What does this glycosyltransferase surface ask of a 67-residue minibinder?

The difficulty with this site is that it is two surfaces in one. Much of it is greasy and helical, with leucines, alanines, prolines, a valine and a phenylalanine that want to be covered by something equally oily. Threaded through that are arginines, an asparagine, a histidine and a few acids, which lose water when a binder lands on them and need a partner in return. A binder has to cover the first kind without stranding the second.

The target is a glycosyltransferase from Nocardia jiangxiensis, possibly just one domain of it; enzymes of this class transfer sugar units onto acceptor molecules. The binder is a small helical protein. Every structure here is a computed model, and whether each swap helped or hurt binding is likewise a prediction that no experiment has checked.

Target sequence: MDIRPVAHRDAVPGLTTGLTLPPAGDRPRVLVTTGTSVGDRELFDALAQSLVEAGAEVLVTTTPDAVVERPHVHAIGFAPLAEVLPEIDLVVGAAGSGTLLATLANGTPSILLPQIADQPANAARAITHESAVLIETPEQAGPALSTLLGDDRYRAGARRLAEAIAEMPHPEDVASRIFDARPTGRV
Starting binder: MKIFSKEELIEKGASVFMRYVRKDYGEILNLSEEELEEIREELKEFLKKMSADDAWLFFLAIVSFFG

A model of the two together, with the target as the first chain:
């Protein structure tokens, strides 16, 4: 009996044709992705402004009309994180499980602004690993960026978690082992 | 802020996993409630062998791929 059907195997293709990131420069590149789908435009603008004031080059995963474009702020659409993260020094996010996992797997530290569901608990655990800094308002993002970049602990913590993730079995493989271990005659 | 204990991570992760199993396997394989409970317990036993930190990372993965 072969592997049972799995709903997701990289369900979204890993490539976004035509994705253009700003050229590498001296500014730290910060990805802002908070997971709200409908444009909390004020939230994105406040995060971006605070980060730019602290010296960041800011990339926002949203449509161009959901954030005011200006020097050092780029709306890049909903690019797959795996394509973007290698070019990113730090992520600002809500600690949603998918984004946080992808960010940590890349060894990238975070500024976390948790809001709902499992986000606060995820943020708390990421902080205990020294892989993230917590903020409560978007205006705190710039000071948090300065704290994070000024202390190597956060990058080191994120890299330790990346090593742990690299050793971890994929959930689909665990599912396959459970089904393969069941008595014969089940399909 | 509250950190989930290992036991909480195992239960939450198992619940998300079982929603996926019921949706994608339960109807196709005609699994009984007893069989579904056995699958849940096998996953929990697998997770119990992990450290709390590894269980947390695996929880993130379960929610990411199946939630």
């Amino acid at each position: 009996m072969d592997i049972r059907p799995v709903a997701h195997r990289d369900a979204v293709p890993g490539l976004t044709t035509g994705l253009t990131l700003p050229p590498a420069g001296d500014r730290p590149r910060v990805l802002v992705t908070t997971g709200t789908s409908v444009g909390d435009r004020e939230l994105f603008d406040a995060l971006a402004q605070s980060l730019v004031e602290a010296g960041a080059e800011v990339l926002v995963t949203t449509t161009p009309d959901a954030v005011v474009e200006r020097p050092h702020v780029h709306a890049i659409g909903f690019a797959p994180l795996a394509e973007v993260l290698p070019e990113i020094d730090l992520v600002v996010g809500a600690a949603g499980s998918g984004t946080l996992l992808a960010t940590l797997a890349n060894g990238t530290p975070s500024i976390l602004l948790p809001q709902i569901a499992d986000q606060p608990a995820n943020a708390a655990r990421a902080i205990t690993h020294e892989s993230a800094v917590l903020i409560e308002t978007p205006e705190q993002a710039g000071p948090a960026l300065s704290t994070l970049l000024g202390d190597d602990r956060y990058r080191a913590g994120a890299r330790r978690l990346a090593e742990a993730i690299a050793e971890m079995p994929h959930p689909e493989d665990v599912a396959s082992r459970i089904f393969d271990a069941r008595p014969t005659g089940r399909v | 802020m509250k950190i989930f204990s290992k036991e909480e991570l195992i239960e939450k992760g198992a619940s998300v996993f079982m929603r996926y199993v019921r949706k994608d396997y339960g109807e196709i394989l005609n699994l009984s409630e007893e069989e579904l409970e056995e699958i849940r317990e096998e996953l929990k036993e697998f997770l119990k062998k992990m450290s709390a930190d590894d269980a947390w990372l695996f929880f993130l993965a379960i929610v990411s791929f199946f939630g």

The first variant was L31F. Binder L31 sits in a loop and had no steady contact with the target. Introduced into the binder, L31F gives a predicted affinity that is improved, so it became the running best. F31 now packed against target F179, and binder F17 and L29 picked up contacts with F179 and R186. The likely reason is size: a larger aromatic side chain can reach a greasy neighbor that leucine did not.

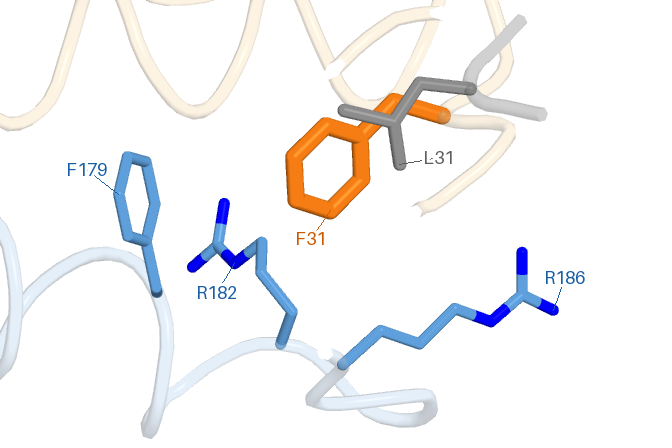
L31F in close-up, with the old side chain in gray, the new one in orange and target residues F179, R182 and R186 in blue. Here and below, any dashes link polar atoms that lie close in one sampled model; the text counts only contacts that most of the models share.

Next came M1L, at the binder's first residue, a loop position where M1 packed on target P120, A123, A124 and L134. In the M1L variant, predicted recognition of the target is equal to that of the running best, which stayed as it was. L1 touched the same four residues. Both side chains are oily and similar in size, which probably explains the tie.

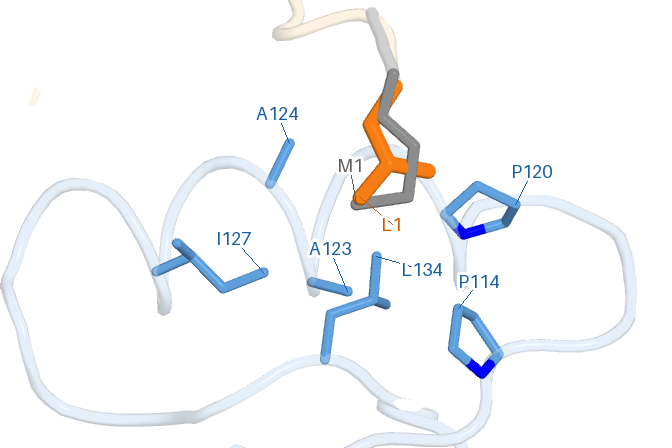
M1L in close-up, with target residues P114, P120, A123, A124, I127 and L134.

The third variant combined three swaps in helix 3: D54V, V63T and F66Y. D54 only grazed target A164 and M168, V63 packed on S97, and F66 packed on P171 and E172. The computed log reads: mut=D54V+V63T+F66Y vs ref=the running best -> worse. It was dropped. T63 gained an H-bond to S97, but Y66 had no steady contact left, and binder F58 lost M168. Lost greasy cover around P171 may be part of it, though the three swaps can't be separated.

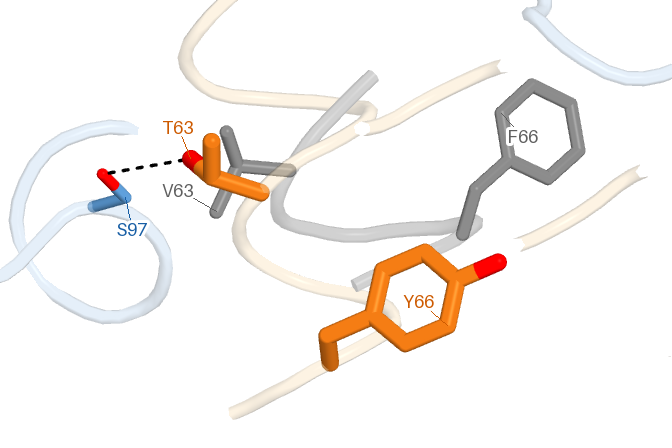
F66Y and V63T in close-up, the old binder laid onto the new pose, with target residue S97.

Then K2L, I39V and D54Y together. K2, in the first loop, brushed P120, A121 and A124; I39, in helix 2, packed on I178, F179 and R182; D54 still only grazed A164 and M168. The triple variant's predicted binding to the target underperforms the running best by a wide margin, so it was not kept. Y54 packed on A164 and H-bonded to E167, while V39 lost F179, perhaps because valine is shorter than isoleucine. The contacts alone don't account for so large a drop.

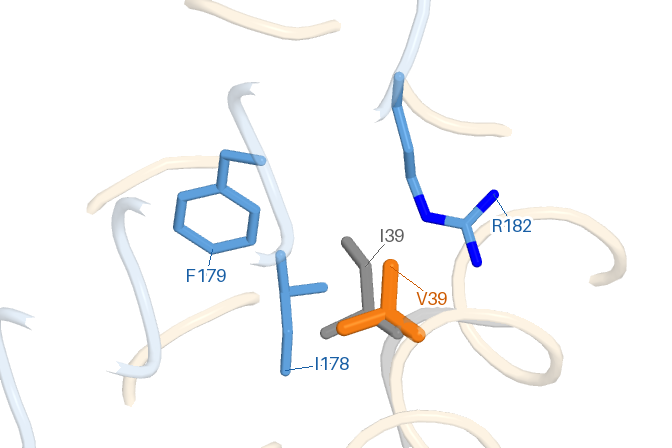
I39V in close-up, with target residues I178, F179 and R182.

L60A was tried alone. L60 is in helix 3 and packed on target S97, L100 and L101. It would seem that L60A leaves predicted affinity for the target lower, and the running best stood. A60 touched only L101, and binder W56 also lost its contact with L104. As the only swap, it takes the blame: alanine is probably too small to fill the space between the binder and these leucines.

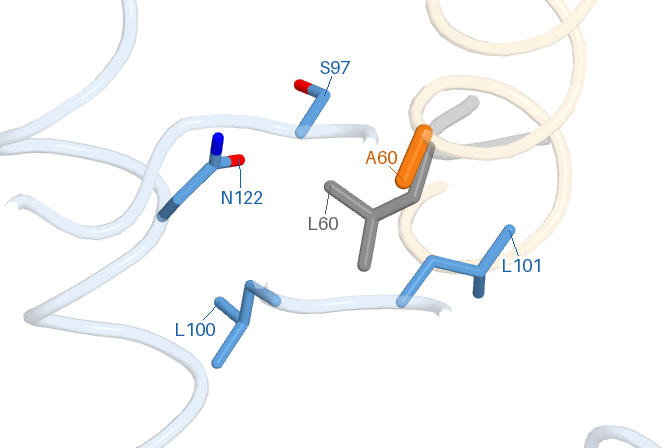
L60A in close-up, with target residues S97, L100, L101 and N122.

The same position came back in I3A, F4Y and L60M. In the first loop, I3 packed on A124 and R125, while F4 packed on D118 and A121 and made a backbone H-bond to R125. L60 had the contacts just described. Introduced into the binder, this trio gives a predicted affinity that is improved, and it became the new running best. Y4 kept F4's contacts and added an H-bond to D118, M60 kept all three of L60's and added N122, and A3 held on to R125 only. A polar group facing D118 is a plausible gain, but no single swap can be credited.

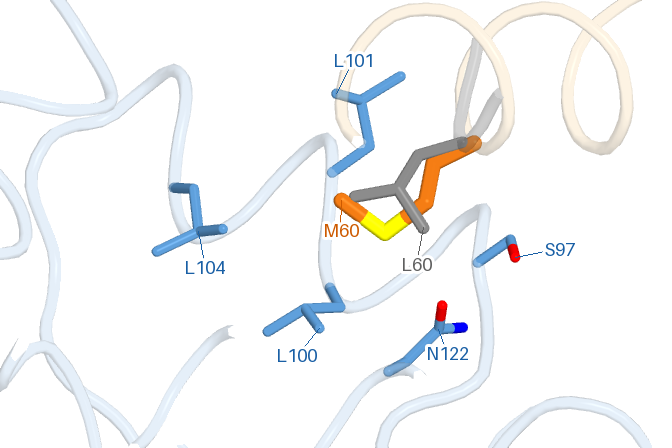
L60M in close-up, with target residues S97, L100, L101, L104 and N122.

K2R followed, with K2 now grazing only A121 and A124. In the K2R variant, predicted recognition of the target is equal to that of the running best, which did not change. R2 brushed the same area plus P120. One positive side chain replaced another at the edge of the interface, so a tie is unsurprising.

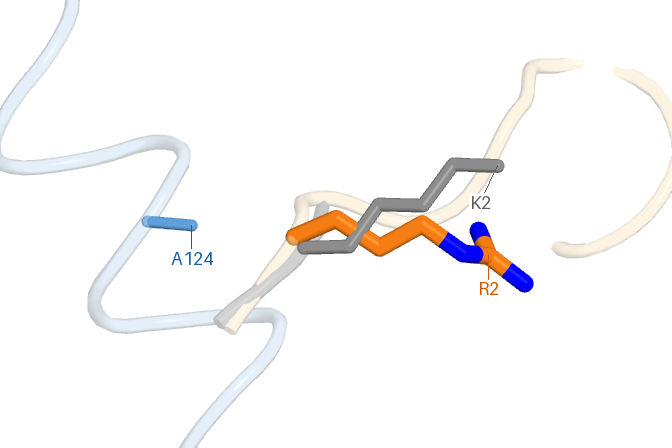
K2R in close-up, with target residue A124.

The next variant carried L9Y, F17N and E35Q. In helix 1, L9 grazed R125 and F17 packed on A175 and F179; in helix 2, E35 grazed R182 and T184. The computed log reads: mut=L9Y+F17N+E35Q vs ref=the running best -> far worse. It was discarded. Y9 did well on paper, with H-bonds to N122 and the backbone of A121, but N17 had no steady contact. Putting a polar amide where a phenylalanine had covered A175 and F179 is a likely contributor.

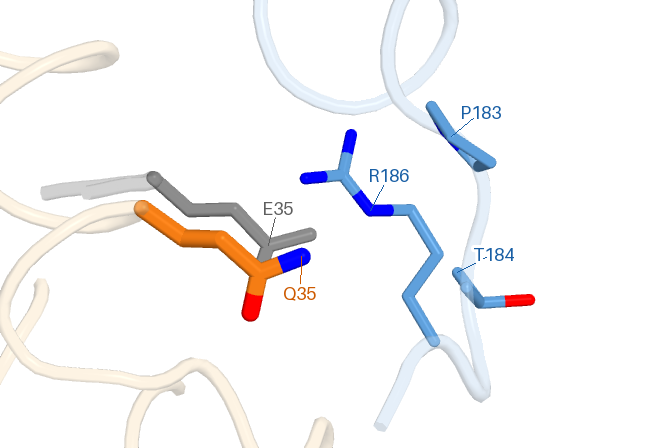
E35Q in close-up, with target residues P183, T184 and R186.

A3G, L57H and F59L came together. A3 packed on R125; in helix 3, L57 packed on L161, I165 and M168, and F59 packed on D118. The combined variant's predicted binding to the target underperforms the running best, again by a wide margin, and it went no further. G3 merely grazed its neighbors, L59 lost D118, and H57 kept only I165. Histidine is more polar than leucine and probably suits that oily patch less well, though the other two swaps may share the blame.

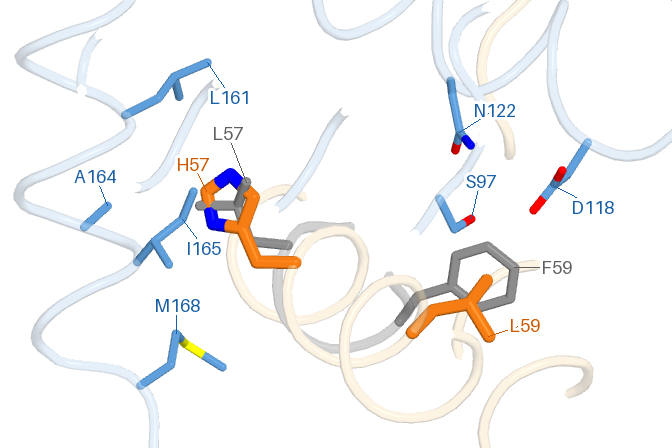
L57H and F59L in close-up, with target residues S97, D118, N122, L161, A164, I165 and M168.

A3S, Y25L and F46Y were next. A3 packed on R125, Y25 in helix 1 on F179, and F46 in helix 2 on P169 and V174. It would seem that this trio leaves predicted affinity for the target where it was, so the running best was retained. S3 still met R125, L25 still met F179, and Y46 kept V174 but not P169. The main greasy contacts survived, which fits a tie.

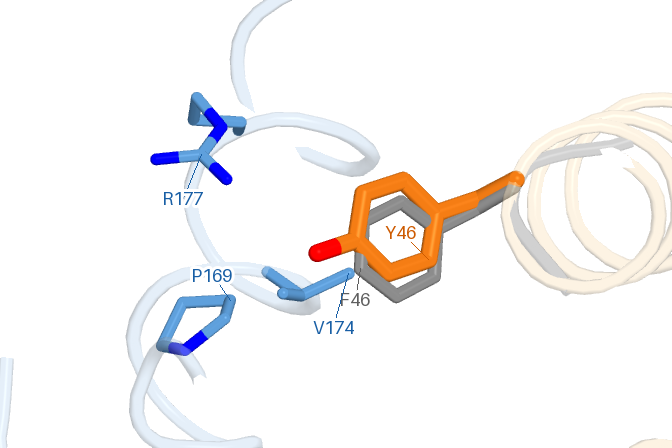
F46Y in close-up, with target residues P169, V174 and R177.

Three helix 3 swaps followed: A52K, W56V and F65E. A52 grazed R125. W56 packed on L104, N122, R125 and A126 and H-bonded to N122. F65 packed on H170 and P171. Introduced into the binder, the trio gives a predicted affinity that is badly compromised, and it was rejected. V56 kept only R125, K52 had no steady contact, and E65 sat close to target E172, where two negative charges should repel. Losing the tryptophan's broad cover probably hurt too, but the shares are unknown.

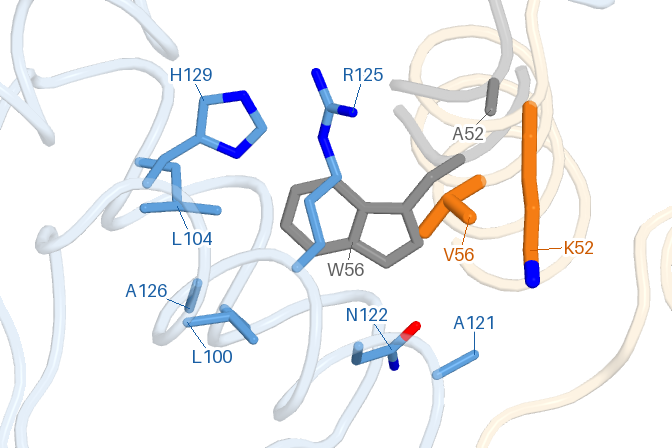
W56V and A52K in close-up, with target residues L100, L104, A121, N122, R125, A126 and H129.

Position 56 was tested again in L9Y, Y25W and W56Y. L9 grazed R125, Y25 packed on F179, and W56 had the contacts listed above. In this variant, predicted recognition of the target is poorer than in the running best, which stayed in place. Y9 H-bonded to the backbone of A121 and W25 added A175, but Y56 lost L104 and A126, keeping N122 and R125. Tyrosine is aromatic but smaller than tryptophan, which may be why it covered less.

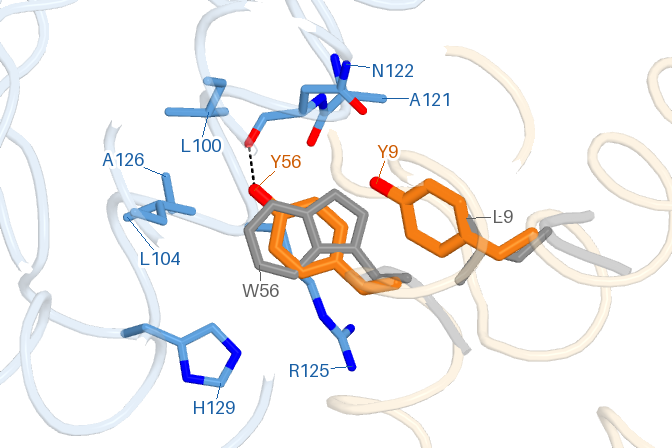
W56Y and L9Y in close-up, with target residues L100, L104, A121, N122, R125, A126 and H129.

L43V, F58M and V63T came next. L43, in helix 2, packed on I178; in helix 3, F58 packed on M168, P169, P171 and V174, and V63 on S97. The computed log reads: mut=L43V+F58M+V63T vs ref=the running best -> equivalent. Nothing was carried forward. V43 and T63 kept their contacts, while M58 kept only M168 and P169. Methionine is still oily, which may be enough here.

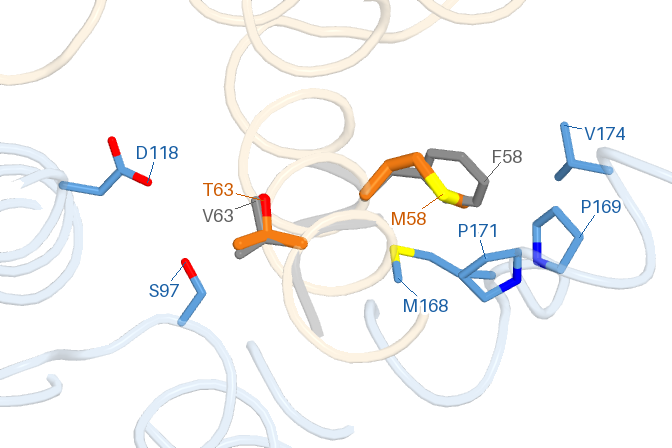
F58M and V63T in close-up, with target residues S97, D118, M168, P169, P171 and V174.

Helix 2 then took E35D, E38S and I39P. E35 grazed R182 and T184, E38 grazed R182, and I39 packed on I178, F179 and R182. The triple variant's predicted binding to the target underperforms the running best, so it was set aside. P39 kept all three contacts and S38 H-bonded to R182, while D35 had no steady contact. Removing E38's negative charge near an arginine may have cost something, but the contacts don't settle it.

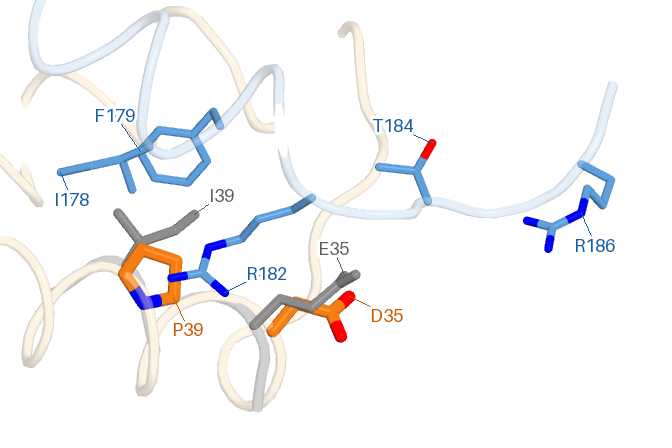
I39P and E35D in close-up, with target residues I178, F179, R182, T184 and R186.

F31K, L57S and F66L were combined next. F31 packed on F179, L57 on L161, I165 and M168, and F66 on P171 and E172. It would seem that these swaps leave predicted affinity for the target lower, and the running best held. K31 still touched F179, but L66 had no steady contact and S57 only grazed its surroundings. A small polar serine is probably a poor filler for the oily patch that L57 covered.

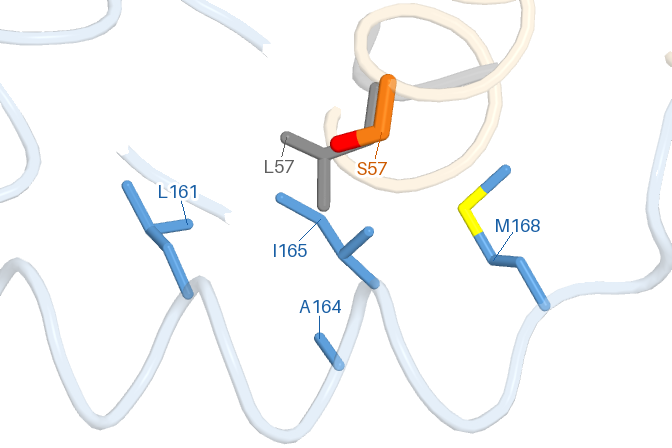
L57S in close-up, with target residues L161, A164, I165 and M168.

M1L was then repeated, this time on the improved background, with M1 again on P120, A123, A124 and L134. Introduced into the binder, M1L gives a predicted affinity that is conserved, and the running best was unchanged. L1 made the same contacts, so one oily side chain again seems to stand in for the other.

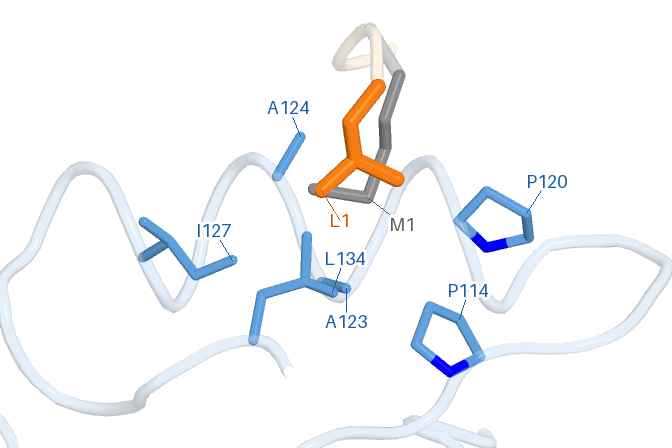
M1L in close-up, with target residues P114, P120, A123, A124, I127 and L134.

Last came E35D alone, with E35 grazing R182 and T184. In the E35D variant, predicted recognition of the target is equal to that of the running best, which was kept. D35 packed on R182. The negative charge is preserved, which fits the tie, and it suggests that the earlier helix 2 loss came mostly from E38S, I39P or both.

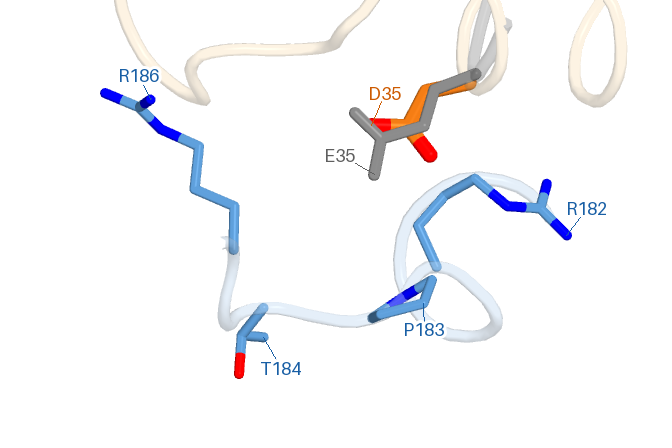
E35D in close-up, with target residues R182, P183, T184 and R186.

The overall best is therefore the design carrying L31F, I3A, F4Y and L60M, predicted to bind better than the start through a confidently modelled interface.

Final binder: MKAYSKEELIEKGASVFMRYVRKDYGEILNFSEEELEEIREELKEFLKKMSADDAWLFFMAIVSFFG

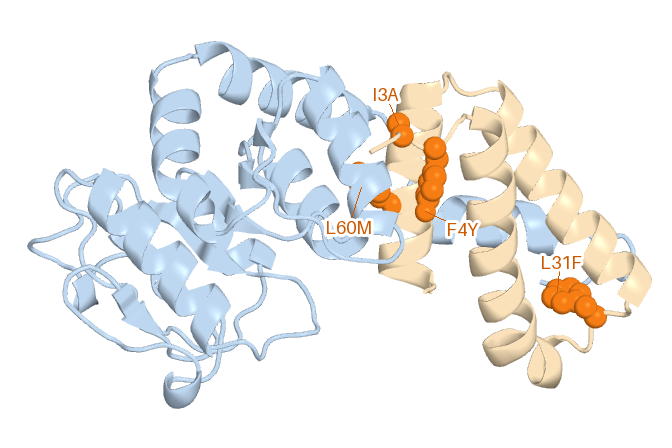
The whole final complex, target in pale blue and binder in pale orange, with the side chains that differ from the start as orange spheres.

So what does this target want? The predictions favor a greasy helix 3 above all. Position 60 has the cleanest evidence: it needs a long oily side chain, leucine or methionine, and not alanine. Position 56 favors tryptophan, which covers L104 and A126 while H-bonding to N122; valine and tyrosine both came in losing groups. Position 57 favors leucine against L161, I165 and M168, since histidine and serine also sat in losing groups. Phenylalanine looks the safer choice at 65 and 66, and an acid at 65 is best avoided because of E172.

Around F179, an aromatic at 31 helped on its own, and an oily residue at 17 looks wiser than asparagine. Near the first loop, tyrosine at 4 can pair with D118, though its share of that gain is unproven. D53 and E42 form salt bridges with target R125 and R182; neither was varied, so keeping them is simply prudent. Positions 1, 2 and 35 tolerated like-for-like swaps. Finally, a new H-bond is no guarantee: Y9 and Y54 both made one in variants that lost overall. On this surface, the predictions favor keeping the oily cover first and adding polar contacts where they don't cost it.